User: Here are a target and a starting minibinder of 67 residues.

The target, an AhpC/TSA family protein from Prevotellaceae: MFTFSLVIYVWYHKEANLATESKLELGIVDINSRKVSEQIDYSKKTLLLFINTDCDYCLNEISYIKDNIFKFKNQYNLILISLESKSILRAFFDQEDLHSFFVVSDERCQIIDKYNVNGFPTLFLFSTKGKIIISHNGLAIDILKKLID

The starting binder: SREELIRELLRRERAVERELARLRAEAAANGGGRYPSEKFFSRGSEERIRLYRQLRVYRDERERLEQ

Folding the sequences together gives this model.
Amino acid sequence: MFTFSLVIYVWYHKEANLATESKLELGIVDINSRKVSEQIDYSKKTLLLFINTDCDYCLNEISYIKDNIFKFKNQYNLILISLESKSILRAFFDQEDLHSFFVVSDERCQIIDKYNVNGFPTLFLFSTKGKIIISHNGLAIDILKKLID
Amino acid sequence: SREELIRELLRRERAVERELARLRAEAAANGGGRYPSEKFFSRGSEERIRLYRQLRVYRDERERLEQ
Repeated sequence: MFTFSLVIYVWYHKEANLATESKLELGIVDINSRKVSEQIDYSKKTLLLFINTDCDYCLNEISYIKDNIFKFKNQYNLILISLESKSILRAFFDQEDLHSFFVVSDERCQIIDKYNVNGFPTLFLFSTKGKIIISHNGLAIDILKKLID
Repeated sequence: SREELIRELLRRERAVERELARLRAEAAANGGGRYPSEKFFSRGSEERIRLYRQLRVYRDERERLEQ
């Protein structure tokens, strides 16, 4: 019995140690075919949100950012990553939104799996050098308020 | 046969796509209201990620067979 528990324990910790990528993925291409690495301002931190447009907490966070868009854009690159198709995302986000956010369709789960994201919303903040500063699961309104405080 | 496997994978892809569309329509009909919950994530987001991962598996295998 105890040998079985030890095997499960070692297996679990091996899976946990294969966890989250610690660097900003530079190969991200948005729904307008813009390569994010070529378009971001490297003097700014980067705010990366994993969302879907049918996710109520996600919509609350997006609305908060949009209501304060000048303050966010002055300080951060803004990246939204969704598993939804380009057509769904284009129907949801208007031209002003696409000027404010890099909107990425990760339909093949390449980015979401790299960061080991298992729910929406999920927030990452990256330094100007692309290292994770903040990692947060779930509703992050309080974090967003502090980021522009 | 190879062609039969490709057709079955397409059928499974379409079934997952229909389920995702149904869930999206259900969320819109409910108005996106907040539910009493102690959960960290928005309700149903984990299931949606599971479905997209499943769709990716079927798509990857079909594309491999088509090469």

Where do they meet?

Reply: The site is mostly loops, including the target's Asn52 to Tyr57 and Val117 to Phe120, with Leu83, Glu84, Arg108 and Asp113 also involved. The binder reaches it with its first helix, a connecting loop and much of its second helix. All structures and outcomes here are computed predictions, with no experimental check.

User: What happens with glutamine in place of the binder's Arg48 and alanine in place of Arg64?

Reply: Both lie in the second helix. Arg48 forms a salt bridge with the target's Asp54, while Arg64 makes no lasting contact. Predicted binding is essentially unchanged, so the starting design remains the incumbent, the best so far. Gln48 hydrogen-bonds to Asp54, and the binder's Arg24 gains a salt bridge to it, which together may replace the lost pairing.

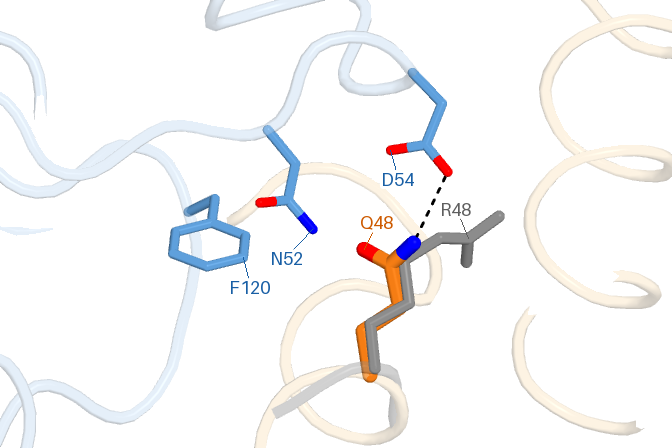
Glutamine in place of Arg48 near the target's Asn52, Asp54 and Phe120, with the old side chain gray, the new one orange and target residues blue. Here and below, any dashes link polar atoms that lie close in one sampled model; a bond that most other predictions lack is treated as absent in the text.

User: What about tryptophan in place of Arg48, with methionine in place of Asp60?

Reply: This removes two second-helix salt bridges, to the target's Asp54 and Arg108 respectively. The variant is predicted to impair binding. Trp48 lies against the target's Asn52 and Asp54, Met60 only grazes Arg108, and the binder's Ile49 loses the target's Leu83. Greasy side chains probably suit these charged partners poorly, though the two effects cannot be separated.

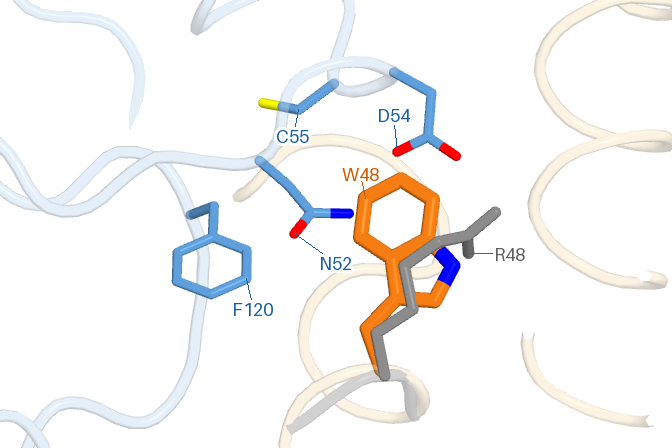
Tryptophan in place of Arg48, with the target's Asn52, Asp54, Cys55 and Phe120.

User: And leucine in place of Phe40, plus histidine in place of Tyr52?

Reply: Phe40, in the binder's loop, just brushes the target's Tyr57, Gly138 and Leu139. Tyr52, in the second helix, rests on the target's Leu83. The prediction shows no real change in binding, and the incumbent stays. Leu40 meets the target's Asn137 and Gly138, while His52 still covers Leu83, suggesting that a smaller ring can serve there.

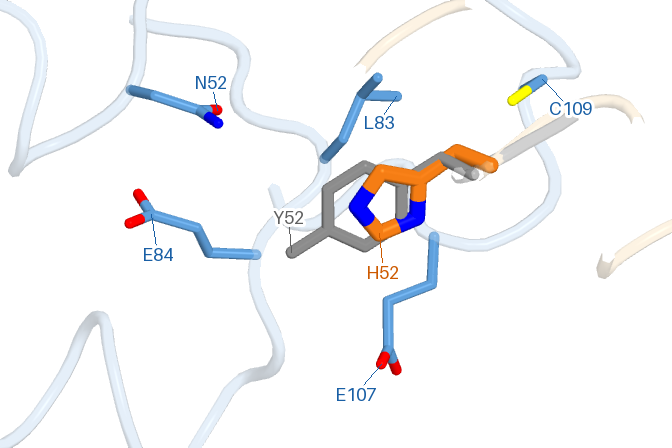
Histidine in place of Tyr52, near the target's Leu83, Glu84 and Cys109.

User: How does tyrosine in place of Arg48 fare alone?

Reply: Again the salt bridge to the target's Asp54 is given up. This mutation is predicted to impair binding. Tyr48 hydrogen-bonds to Asp54, but as with tryptophan, the binder's Ile49 leaves Leu83 and its Glu38 nears the target's like-charged Asp142. Since the glutamine variant is tolerated, the likely trouble is a bulky ring shifting the fit, more than the missing charge.

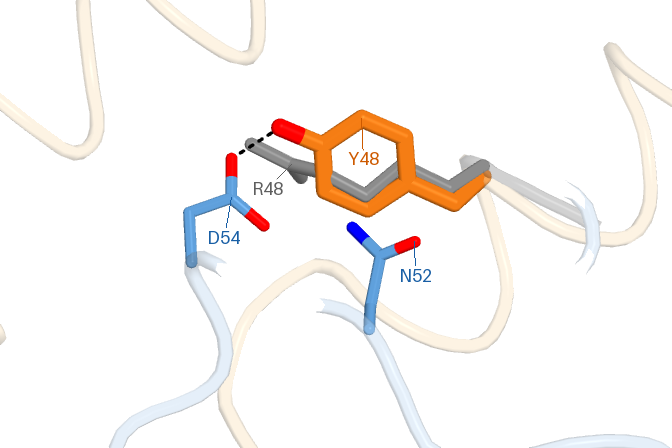
Tyrosine in place of Arg48, beside the target's Asn52 and Asp54.

User: Suppose we have glutamine in place of Arg24 and glycine in place of Arg56?

Reply: From the first helix, Arg24 hydrogen-bonds to the target's Thr53 and pairs with Glu84. From the second, Arg56 lies along the target's Arg108 and Cys109 and pairs with Asp113. Together the mutations are predicted to impair binding. Gln24 merely leans on Asp54, and Gly56 hardly reaches Arg108. The lost salt bridges could be responsible, as could glycine's tendency to loosen a helix.

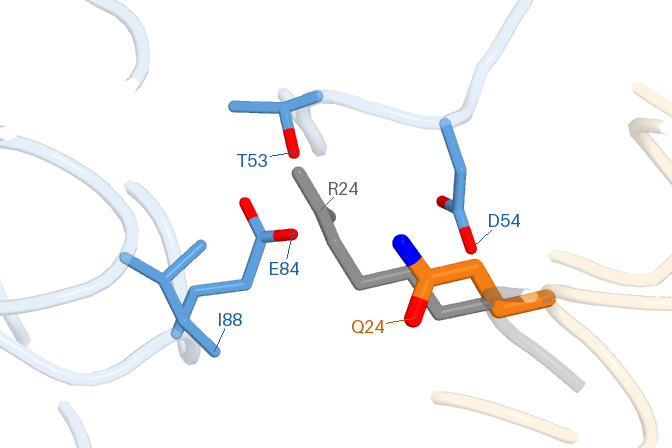
Glutamine in place of Arg24, with the target's Thr53, Asp54, Glu84 and Ile88.

User: What comes of leucine in place of Ala28 and serine in place of Gly32?

Reply: Ala28, in the first helix, has no consistent partner, and Gly32, in the loop, only skims the target's Asp56. This pair is predicted to improve binding, and the variant becomes the incumbent. Leu28 settles against the target's Asp54, as do the binder's Arg24 and Ala27. Ser32 forms hydrogen bonds with Asp56, involving both side chain and backbone. Covering this underused acidic loop plausibly helps, though neither mutation can be credited alone.

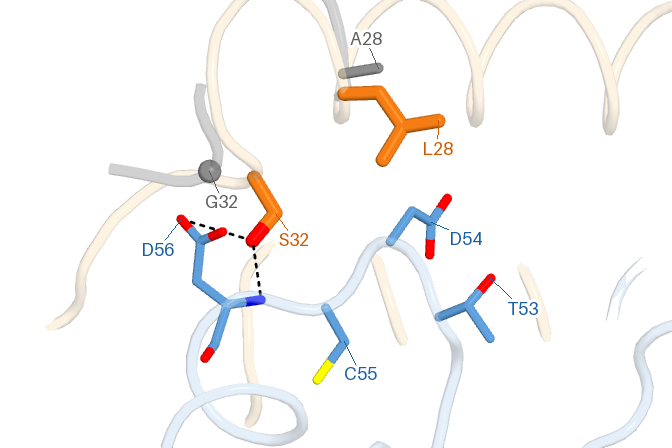
Serine in place of Gly32 and leucine in place of Ala28 near the target's Thr53 to Asp56, with the old binder laid onto the new pose.

User: On that incumbent, what does tryptophan in place of Arg56 do?

Reply: Here Arg56 pairs with the target's Asp113, lies against Arg108 and hydrogen-bonds to its backbone. Binding is predicted to stay about level, so the mutation is not kept. Trp56 still rests on Arg108, although the Asp113 bridge disappears, as do those from the binder's Asp60 and Glu63 to Arg108. A broad ring against arginine may compensate, which glycine could not offer.

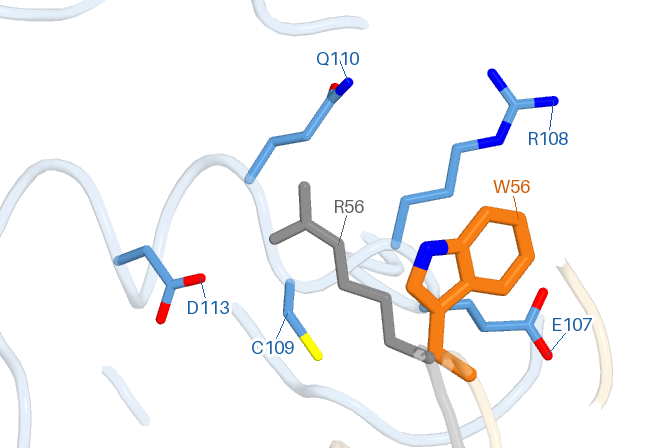
Tryptophan in place of Arg56, near the target's Arg108, Cys109 and Asp113.

User: And glycine in place of Ser37, with tryptophan in place of Arg48?

Reply: Ser37, in the loop, has only a faint contact with the target's Tyr57, and Arg48 has its salt bridge to Asp54. The combination is predicted to impair binding. Gly37 has no steady partner, and Trp48 again lies against Asn52 and Asp54. This fits the idea that large rings suit position 48 poorly, although glycine may contribute.

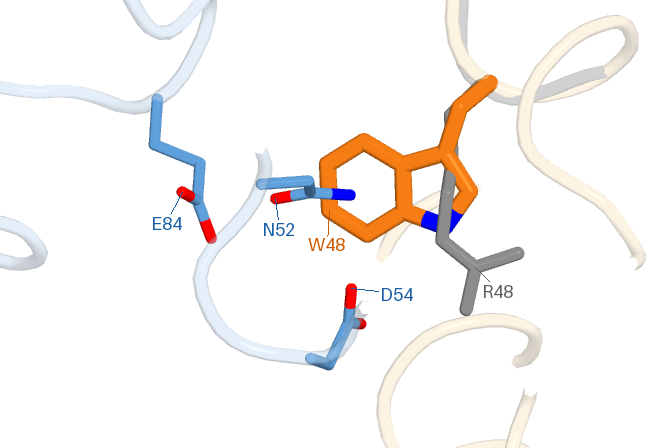
Tryptophan in place of Arg48, with the target's Asn52, Asp54 and Glu84.

User: What about isoleucine in place of Ser45?

Reply: Ser45, early in the second helix, nestles against the target's Gly119 and Phe120 and hydrogen-bonds to the Phe120 backbone. Isoleucine is predicted to impair binding. It touches the same residues but has no hydroxyl for that bond. The neighbouring Phe41 and Ile49 also lose the target's Asn118 and Val117 respectively, so this spot probably needs something small and polar.

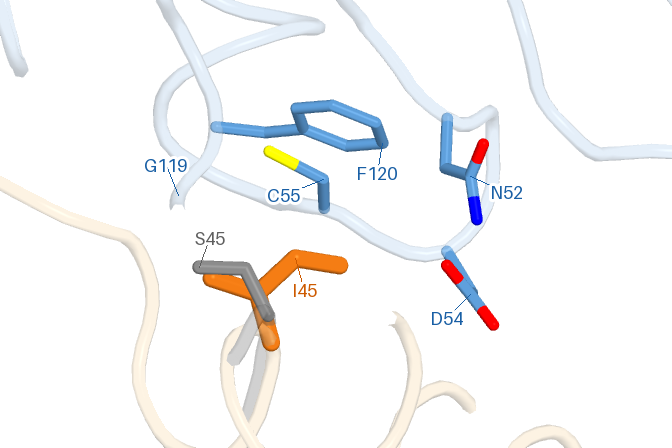
Isoleucine in place of Ser45, near the target's Cys55, Gly119 and Phe120.

User: How about isoleucine in place of Leu23 and tyrosine in place of Phe41?

Reply: Leu23, in the first helix, scarcely meets the target's Asp54. Phe41, in the loop, spreads across the target's Asn118, Gly119, Phe120 and Asn137. These mutations are predicted to impair binding. Ile23 makes no regular contact, while Tyr41 keeps the old partners, adds Gly138 and hydrogen-bonds to Asn137. The binder's Ser32 and Arg56 each lose a hydrogen bond to target backbone, but the contacts give no clear explanation.

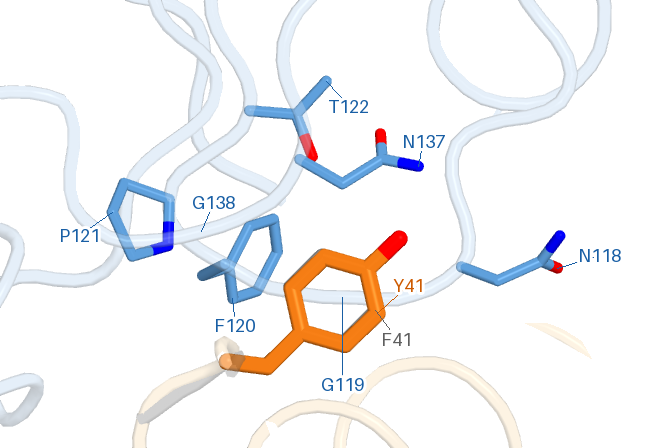
Tyrosine in place of Phe41, with the target's Asn118 to Thr122, Asn137 and Gly138.

User: What if there is just glycine in place of Phe40?

Reply: That removes a loop ring with only glancing contacts to the target's Tyr57, Gly138 and Leu139. The mutation is predicted to improve binding and is carried forward in a new incumbent. Gly40 itself remains marginal, but the binder's Arg34 gains a backbone hydrogen bond to Tyr57, and Pro36 comes to rest on that residue, while Ser42 leaves the target's Cys55. Glycine's flexibility probably lets the loop settle around Tyr57.

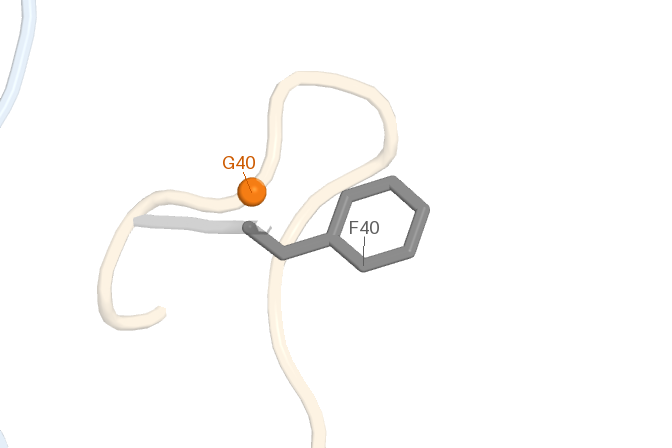
Glycine in place of Phe40, with no target residue near enough to be drawn.

User: From there, what does methionine in place of Phe41 do?

Reply: Phe41 still covers the target's Asn118 to Phe120 and Asn137. Methionine is predicted to impair binding. It exchanges Asn118 for Gly138, and although the binder's Gly40 gains a backbone hydrogen bond to Leu139, Arg34 and Ser42 lose Tyr57, and Ser32 loses a hydrogen bond to Asp56. A flat, rigid ring may position the loop better than a flexible chain.

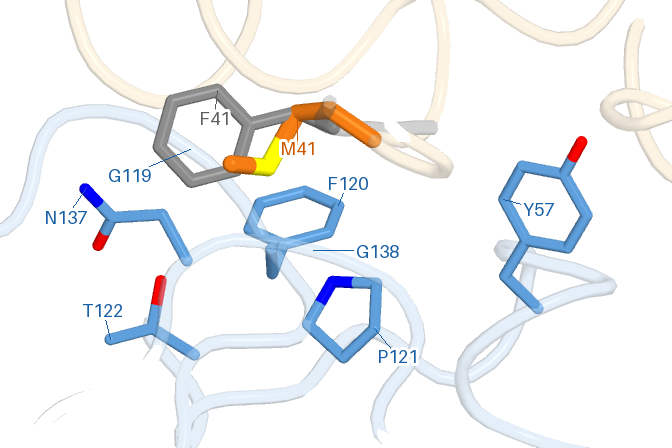
Methionine in place of Phe41, near the target's Tyr57, Gly119, Phe120, Asn137 and Gly138.

User: And aspartate in place of Glu26 alongside methionine in place of Phe41?

Reply: Glu26, in the first helix, has no stable contact with the target, whereas Phe41 sits on the patch around Gly119. This variant too is predicted to impair binding. Asp26 stays out of the interface, Met41 shifts as before, and the binder's Arg34 and Pro36 lose Tyr57. Methionine alone is unfavorable, so it is the likelier cause.

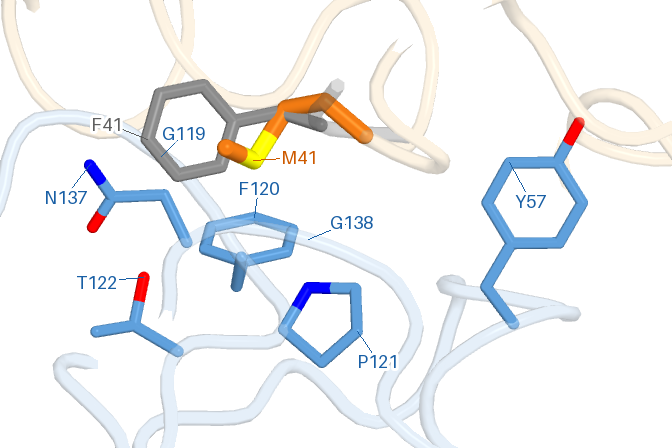
Methionine in place of Phe41 in the variant with Asp26, near the target's Tyr57, Phe120 and Asn137.

User: What about glutamate in place of Asp60?

Reply: Asp60, late in the second helix, pairs with the target's Arg108. The mutation makes little difference to predicted binding, and the incumbent stands. Glu60 keeps the charge but only brushes Arg108, which suggests that this salt bridge contributes little.

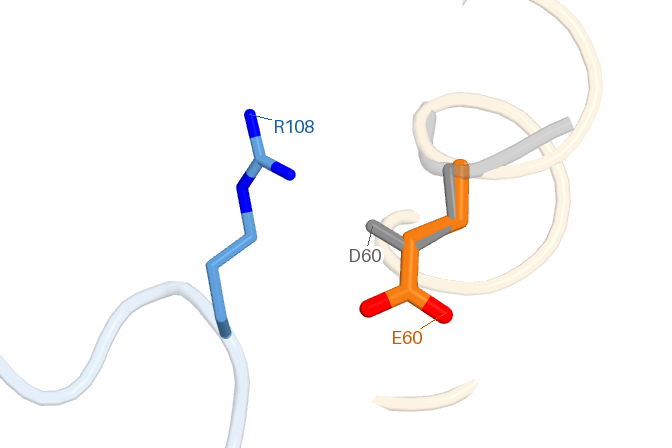
Glutamate in place of Asp60, beside the target's Arg108.

User: And asparagine in place of Ser32?

Reply: Ser32 ties the binder's loop to the target's Asp56 through hydrogen bonds. Binding is predicted to be much the same, so serine stays. Asn32 bonds to the backbone of Asp54 and Asp56, while the binder's Arg34 loses its bond to Tyr57. Either small polar residue seems able to engage this loop.

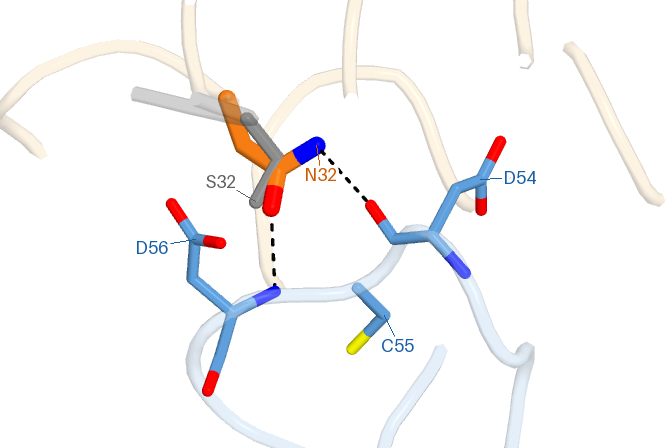
Asparagine in place of Ser32, with the target's Asp54, Cys55 and Asp56.

User: How does aspartate in place of Glu63 compare?

Reply: Glu63, near the end of the second helix, also pairs with the target's Arg108. No appreciable change in binding is predicted, and the incumbent remains. Asp63 preserves the salt bridge, presumably because the long arginine can reach either acid.

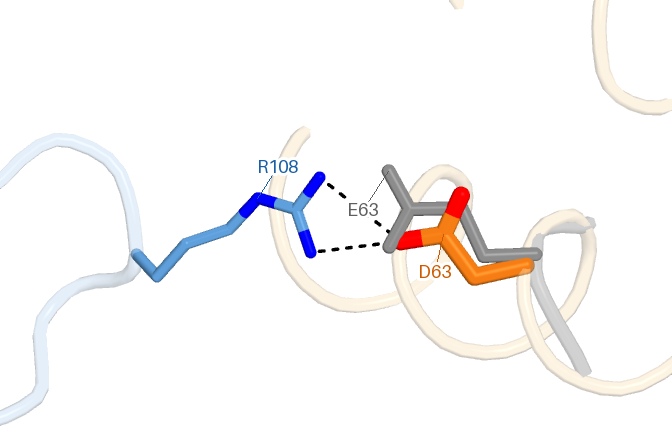
Aspartate in place of Glu63 by the target's Arg108, with the old binder laid onto the new pose.

User: What about combining methionine in place of Phe41 with glutamate in place of Asp60?

Reply: Those replace the ring over the target's Asn118 to Phe120 and an acid paired with Arg108. The pair is predicted to impair binding. Met41 again loses Asn118, the loop's hold on Tyr57 loosens, and Glu60 hardly meets Arg108. Given how each fares singly, methionine probably accounts for the decline.

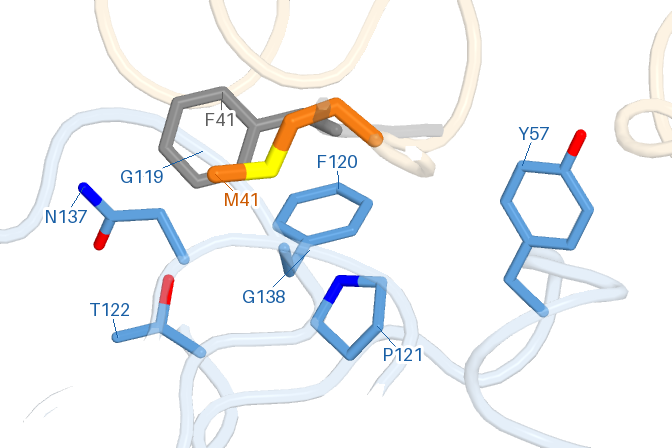
Methionine in place of Phe41 in the variant with Glu60, near the target's Tyr57, Phe120 and Asn137.

User: And isoleucine in place of Glu63?

Reply: That removes the charge Glu63 offers the target's Arg108. Predicted binding holds roughly steady, and the mutation is not adopted. Ile63 has no persistent contact, and the binder's Ser32 drops a hydrogen bond to Asp56. The salt bridge at position 63 appears dispensable.

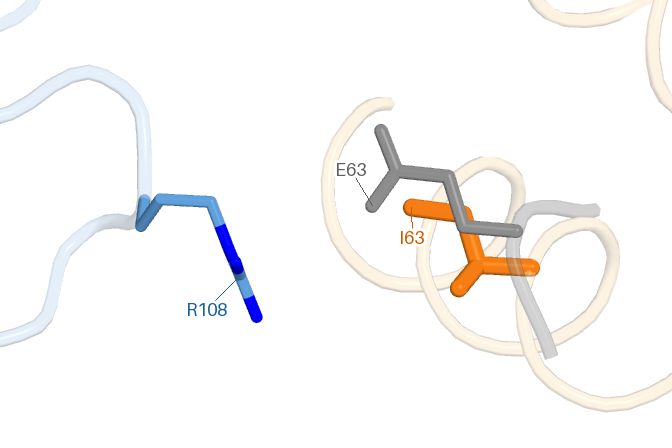
Isoleucine in place of Glu63, near the target's Arg108.

User: Which design comes out best overall?

Reply: The incumbent with leucine in place of Ala28, serine in place of Gly32 and glycine in place of Phe40. It is predicted to improve binding greatly over the start, with a confidently modelled interface.

Its sequence: SREELIRELLRRERAVERELARLRAEALANGSGRYPSEKGFSRGSEERIRLYRQLRVYRDERERLEQ

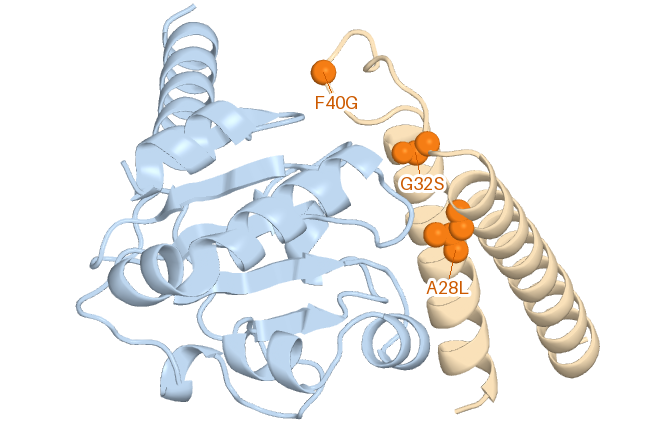
The whole final complex, with the target pale blue, the binder pale orange and side chains that differ from the start as orange spheres.

User: So what does this target want from a binder?

Reply: The predictions favor close coverage of two target loops. Along Asp54 to Tyr57, they favor the binder's Leu28 together with serine or asparagine at 32, and glycine at 40, which seems to let Arg34 and Pro36 reach Tyr57. Along Val117 to Phe120, they favor phenylalanine at 41 and a small hydrogen-bonding serine at 45. The binder's Ser42, Ile49 and Arg53 add a backbone bond, hydrophobic packing and a salt bridge to Asp113 respectively, though no variant tests them.

Position 48 suits arginine or glutamine facing Asp54, and Arg24 supplies a positive partner for Glu84. Around the target's Arg108 there is more freedom: tryptophan is tolerated at 56, and the salt bridges from 60 and 63 seem individually optional.

The predictions argue against large aromatic rings at 48, isoleucine at 45 and methionine at 41. They also disfavor Gln24 with Gly56, and Ile23 with Tyr41, although those mutations are judged only as pairs.